Scientist: What surface does this nanobody cover on its target, a creatinase N-terminal domain-containing protein from a marine sediment metagenome?

The target sequence is: MTTTRQDIRRWIIEGIERGATHVVIMCDTFDYEDYPVYIMPGEDPRDKASHENMQRPMECYDLRMDIDAQLNERRANHWDM

The starting nanobody is: EVQLVESGGGLVQTGGSLRLSCTASGSPISLYRMGWYRQVPGTQYELVAGINPRGQIKYEDSVKGRFTISRDNAKNTLYLQMNSLKPEDTGMYYCAGLYKEIGSYSWGQGTQVTVSS

Co-folded model of the target and the binder:
Amino acid sequence: MTTTRQDIRRWIIEGIERGATHVVIMCDTFDYEDYPVYIMPGEDPRDKASHENMQRPMECYDLRMDIDAQLNERRANHWDM
Amino acid sequence: EVQLVESGGGLVQTGGSLRLSCTASGSPISLYRMGWYRQVPGTQYELVAGINPRGQIKYEDSVKGRFTISRDNAKNTLYLQMNSLKPEDTGMYYCAGLYKEIGSYSWGQGTQVTVSS
Repeated sequence: MTTTRQDIRRWIIEGIERGATHVVIMCDTFDYEDYPVYIMPGEDPRDKASHENMQRPMECYDLRMDIDAQLNERRANHWDM
Repeated sequence: EVQLVESGGGLVQTGGSLRLSCTASGSPISLYRMGWYRQVPGTQYELVAGINPRGQIKYEDSVKGRFTISRDNAKNTLYLQMNSLKPEDTGMYYCAGLYKEIGSYSWGQGTQVTVSS
């Protein structure tokens, strides 16, 4: 139910394996379940972070930057292409 | 990608009933968090009823006990049974779905419900 740093690290590893440039942590406010959205090269993470249909973007990790530093931030907001 | 098409709207008298259908193609709706939304022109749309893949259901307070959301996975169709309709239920009703594995979502084009006094 509650998203942990271990959950986020697991999603980051999956994003790296997929070749993503970013992972956006989304929340479905229907059931408050967080889920990852993987941003592929050439895609803009801001385009994928929709508030429609009870969705809320929570964080964005840039997989091309230092991962541990981002995980130590209070909230990751790395939205630049 | 999932495509959603609503049907079943129309004109009905207060106290009447309607059943809305949302037929999906391109992906099984059992994988989606599905919902019915409504909008009166000039207002924000609001969730009427929703169901997620685990079967959790939520209703907007003003429709509890009158409306029932259900799905038929074999027909890939979401339903909204609307009983004891009131004029304030008038609006455009939309079906929407969210597939959380990839963040994909879709909206239908809507179906008009008009409840006369």

Colleague: It covers a patch of strands and loops where the target's acidic D28, D31 and E33 lie beside F30, Y35, N53 and M54. All structures and outcomes here are predicted, not measured. Numbering runs sequentially along each chain, without an antibody scheme.

Scientist: Each round modifies the best design so far, the template. How does L98F in the nanobody's CDR3 fare?

Colleague: It ranks worse. L98 rests against target D28, Y35 and Q55, whereas phenylalanine loses D28. Binder Y105 gains contacts with target N53 and Q55, but binder R33 lets go of N53. The ring may fit less comfortably than leucine, which stays.

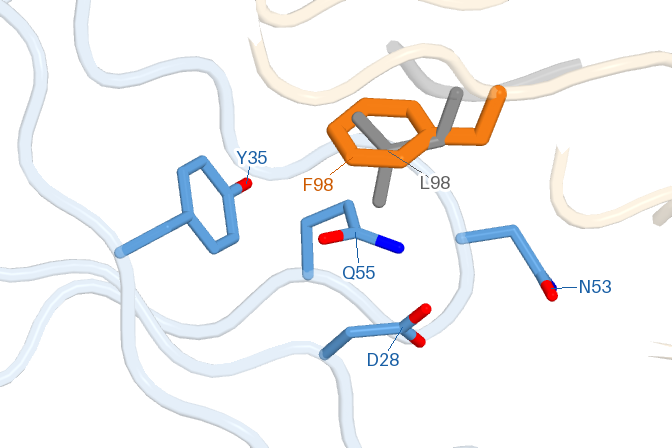
L98F near target D28, Y35, N53 and Q55, with the old side chain gray, the new one orange and target residues blue. These views use one predicted model apiece and draw its polar contacts as dashes; a bond that most other predictions lack is treated as absent in the text.

Scientist: What about G97R, next door?

Colleague: That ranks far worse. The backbone of G97 hydrogen-bonds to target N53, and with arginine there is no reliable model of the complex. There may be too little room for a long side chain.

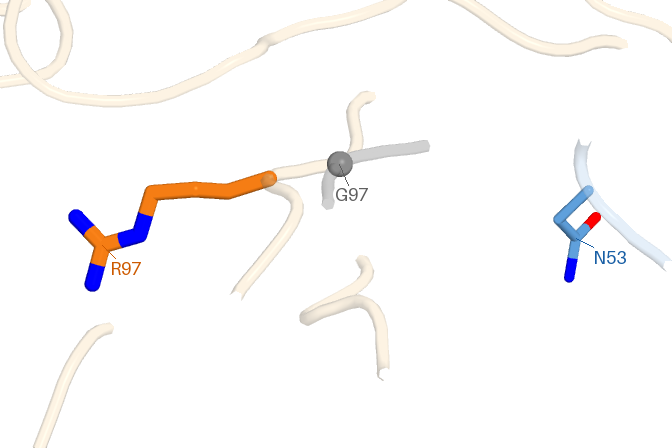
G97R beside target N53.

Scientist: What comes of R33L+N52Y, in CDR1 and CDR2?

Colleague: The pair is computed to be highly unfavorable. Binder R33 forms a salt bridge with target D28, lies against F30 and hydrogen-bonds to N53, while binder N52 touches target F30 and hydrogen-bonds to D31. The variant cannot be placed with confidence. Lost polar partners are a plausible cause, but either change could be responsible.

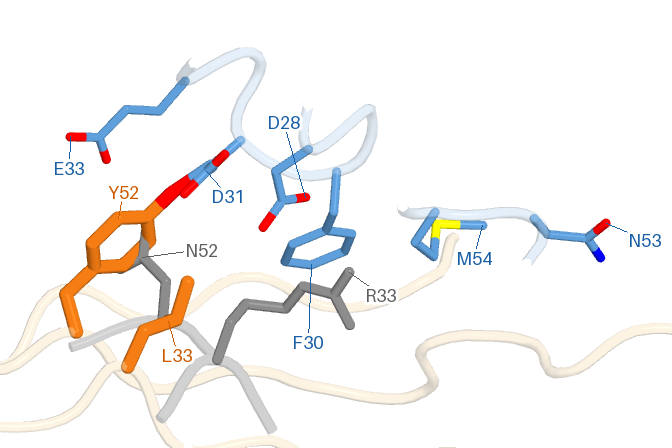
R33L+N52Y among target D28, F30, D31 and N53.

Scientist: And R33V alone?

Colleague: It is predicted to bind much more weakly, with no dependable pose. Valine is short and uncharged, so it cannot replace the salt bridge to target D28 or the hydrogen bonds to N53. This suggests the arginine matters in its own right.

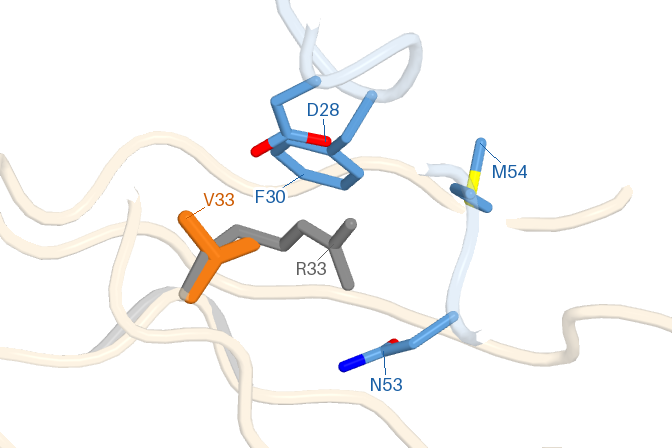
R33V laid onto the template's pose, near target D28, F30, N53 and M54.

Scientist: How does P53V in the nanobody's CDR2 do?

Colleague: It ranks better and becomes the template. Neither proline nor valine keeps a steady contact with the target, so the contacts do not explain the gain. Removing proline's backbone constraint might help the loop position its neighbors.

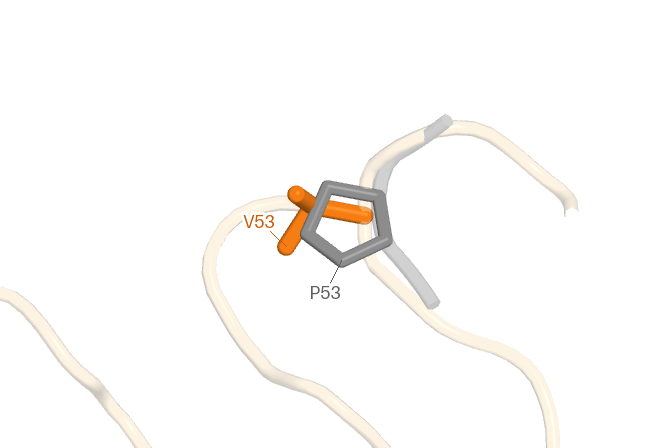
P53V in the binder, with no target residue close enough to draw.

Scientist: With V53 in place, what does R54K+G103D do?

Colleague: It ranks far worse. Binder R54, in CDR2, makes salt bridges with target D31 and E33, and G103, in CDR3, grazes target Y35, V37 and Q55. The variant has no trustworthy pose. Lysine keeps the charge but lacks arginine's broad hydrogen-bonding tip, while aspartate adds bulk and negative charge near an acidic surface. Either could hurt.

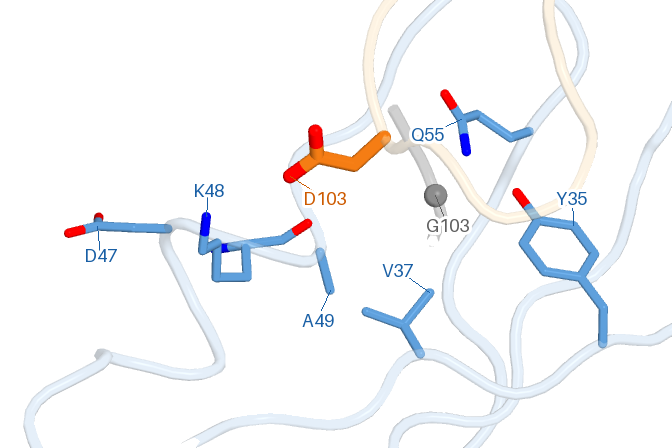
G103D with target Y35, V37, K48 and Q55.

Scientist: What happens with the charge reversal E101R in CDR3?

Colleague: Predicted binding is tighter, and the change is carried forward. E101 only brushes target P36, but arginine reaches a salt bridge with E14 on a target helix, and binder I102 now settles against target Y38. These gains apparently outweigh the nearby positive charge of target R18 and the loss of binder R33's contacts with target N53.

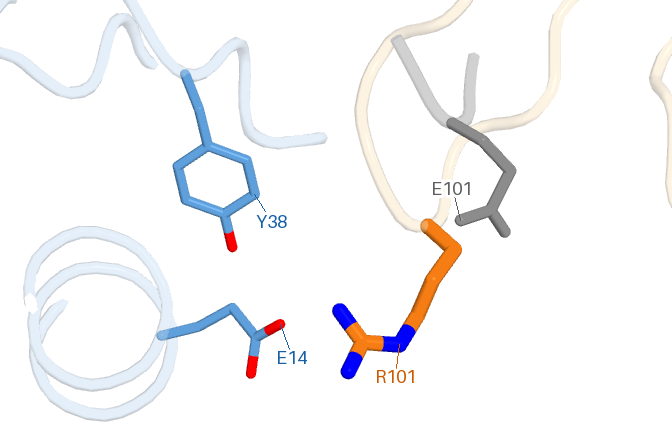
E101R with target E14 and Y38.

Scientist: Back in CDR1, how does R33Y compare?

Colleague: It ranks far below the template. R33 still pairs with target D28 and leans on F30, and the tyrosine variant has no convincing placement. A ring could in principle meet F30, but it offers D28 no positive charge, a shortcoming shared with valine and leucine.

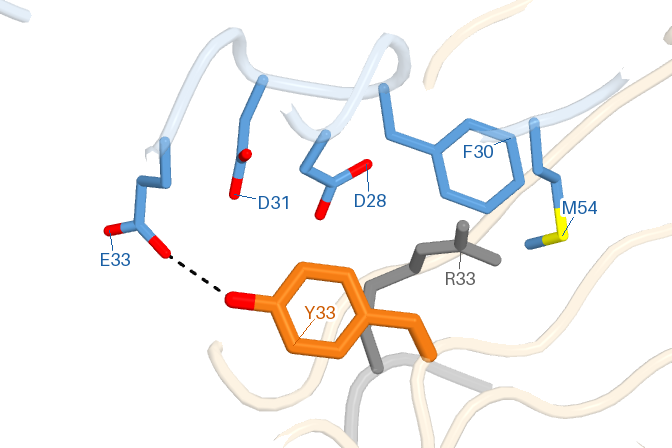
R33Y near target D28, F30, D31 and E33.

Scientist: What does G103V do in CDR3?

Colleague: The change is computed to be very unfavorable. In this template, G103 makes a backbone-to-backbone hydrogen bond with target P36; with valine, the pose is uncertain. Such a close approach may leave no space for a branched side chain.

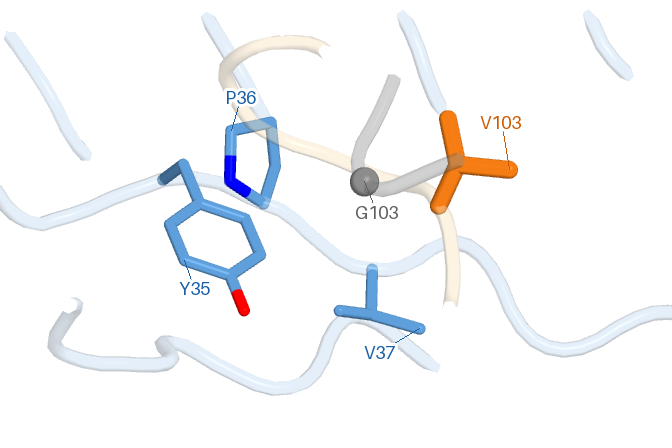
G103V laid onto the template's pose, beside target Y35, P36 and V37.

Scientist: And I51V+G103S?

Colleague: Together they rank far worse. Binder I51, in CDR2, scarcely reaches target F30, while G103 holds the backbone bond to target P36. No reliable pose emerges. Given the G103V result, even serine may be too much at 103, though I51V could contribute.

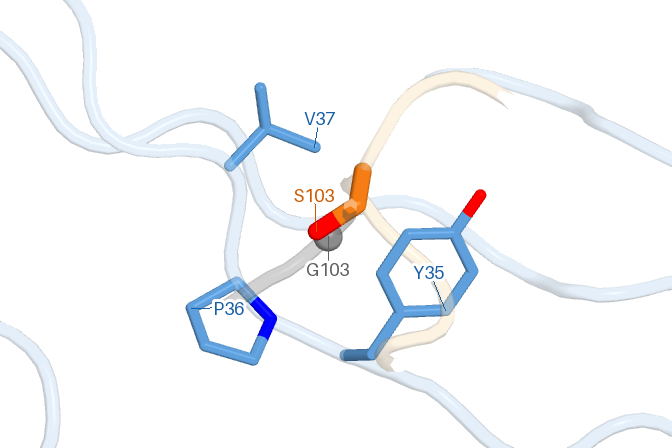
G103S overlaid on the template's pose, with target Y35, P36 and V37.

Scientist: What is the prediction for R33F+G103H?

Colleague: Binding is expected to be much weaker, and the arrangement of the complex is unresolved. Phenylalanine removes the charge facing target D28, and histidine puts a ring where glycine meets the backbone of target P36. Both positions suffer from single changes, so both may contribute here.

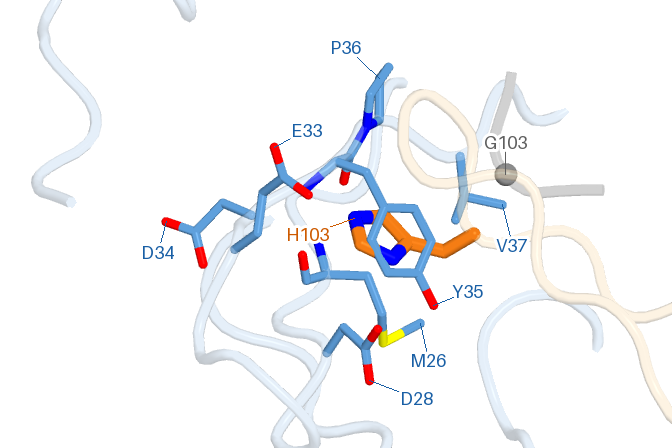
G103H placed on the template's pose, near target E33, Y35, P36 and V37.

Scientist: How about Q56L+Y105R, in CDR2 and CDR3?

Colleague: The ranking is about level, so the template stays. Binder Q56 only skims target F30 and D31, whereas leucine nestles against F30. At binder position 105, tyrosine's contact with target Q55 gives way to arginine lying against E52. Binder R101 also loses its salt bridge to target E14. Gains and losses may cancel.

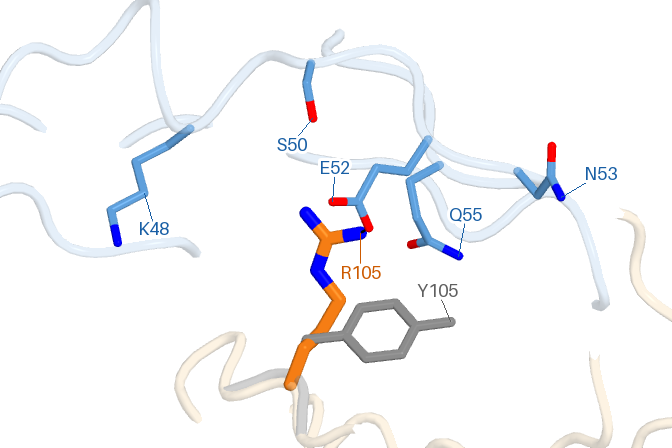
Y105R with target S50, E52, N53 and Q55.

Scientist: What does a round with K100R+R101I in CDR3 give?

Colleague: A design that ranks far worse. Binder K100 forms salt bridges with target D28, D31 and E33 and rests on Y35. Arginine preserves these, although it no longer packs against E33. Isoleucine at 101 gives up the bridge to target E14 and merely grazes P36, while binder Y105 gains contact with target E52. Losing E14 may matter, but that bridge also disappears in the previous round without a net penalty, so the fit at 100 could matter too.

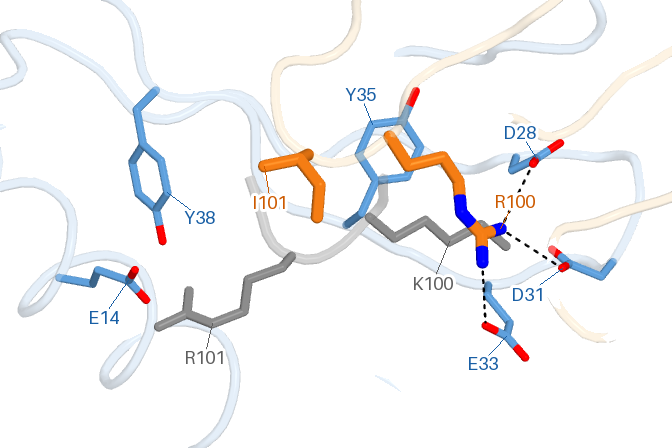
K100R+R101I among target E14, D28, D31, E33 and Y35.

Scientist: Staying in CDR3, what about I102V+Y105W?

Colleague: This pair is computed to be favorable, and both changes join the template. The partners are the same as before: V102 sits against target Y38, and W105 against target Q55. The smaller aliphatic group or the broader ring may fit more snugly, but the contacts do not say which.

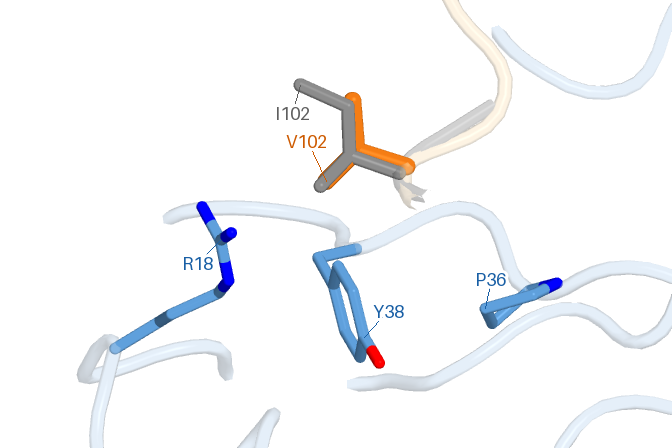
I102V near target R18, P36 and Y38.

Scientist: How does G50Y in CDR2 turn out?

Colleague: It ranks much worse. Glycine hardly touches target F30, while tyrosine hydrogen-bonds to target D28 and presses against F30 and M54. But the nanobody shifts, and its R33, L47 and N52 all lose their packing with F30. New contacts from binder R33, Q56 and K58 to target E33, F30 and M54, respectively, apparently cannot compensate. The added ring seems to disrupt an existing cradle for F30.

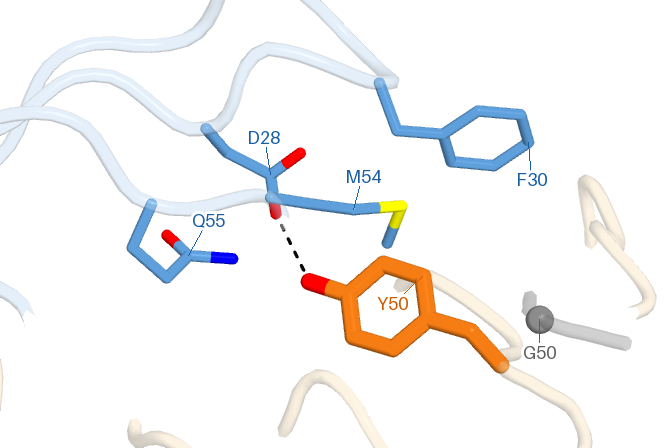
G50Y with target D28, F30, M54 and Q55.

Scientist: And W105R in CDR3?

Colleague: It is predicted to bind far more weakly, so tryptophan stays. The ring's packing against target Q55 is exchanged for a hydrogen bond to S50, probably a poor substitute for a broad, flat contact. The earlier level result with arginine here is a different comparison, since it replaces tyrosine and comes with Q56L, which may mask a cost.

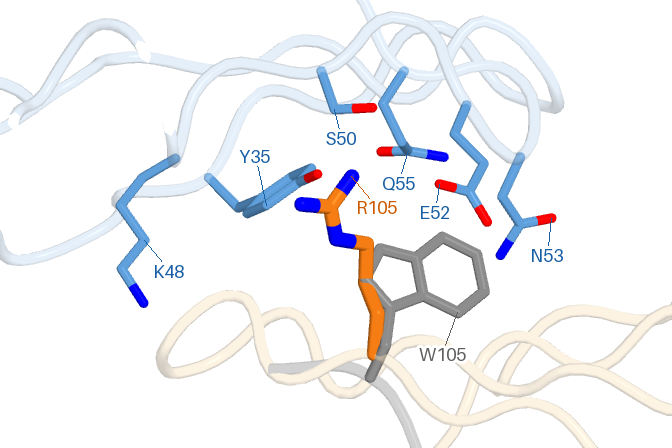
W105R near target Y35, S50, E52 and Q55.

Scientist: Which design comes out best overall?

Colleague: The one carrying P53V+E101R+I102V+Y105W. It ranks far better than the start, and its interface is predicted with confidence.

Its sequence is: EVQLVESGGGLVQTGGSLRLSCTASGSPISLYRMGWYRQVPGTQYELVAGINVRGQIKYEDSVKGRFTISRDNAKNTLYLQMNSLKPEDTGMYYCAGLYKRVGSWSWGQGTQVTVSS

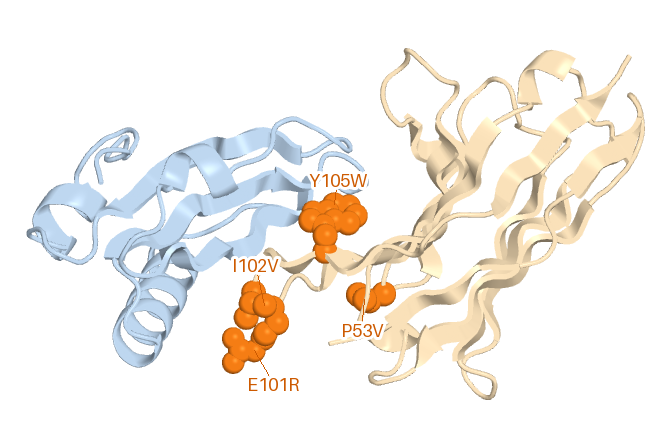
The whole final complex, with the target pale blue, the binder pale orange and side chains that differ from the start as orange spheres.

Scientist: So what does this target want from a binder?

Colleague: The predictions favor positive side chains facing its acids: binder R33 at target D28, R54 at D31 and E33, K100 across that same cluster, and R101 reaching E14. They also favor a cradle around target F30, built from binder R33, L47, N52 and K58, with glycine at 50 leaving room.

Along CDR3, they favor leucine at 98 against target D28 and Y35, and glycine at 103 for the backbone bond to target P36. Valine at 102 and tryptophan at 105, supported as a pair, cover target Y38 and Q55, while framework W107 meets target N53. Away from direct contact, valine is preferred to proline at binder position 53.

They argue against uncharged replacements for binder R33, added bulk at G50, G97 or G103, phenylalanine at 98, and trading W105 for arginine. Extra positive charge or new contacts appear useful only where they leave the surrounding fit largely intact.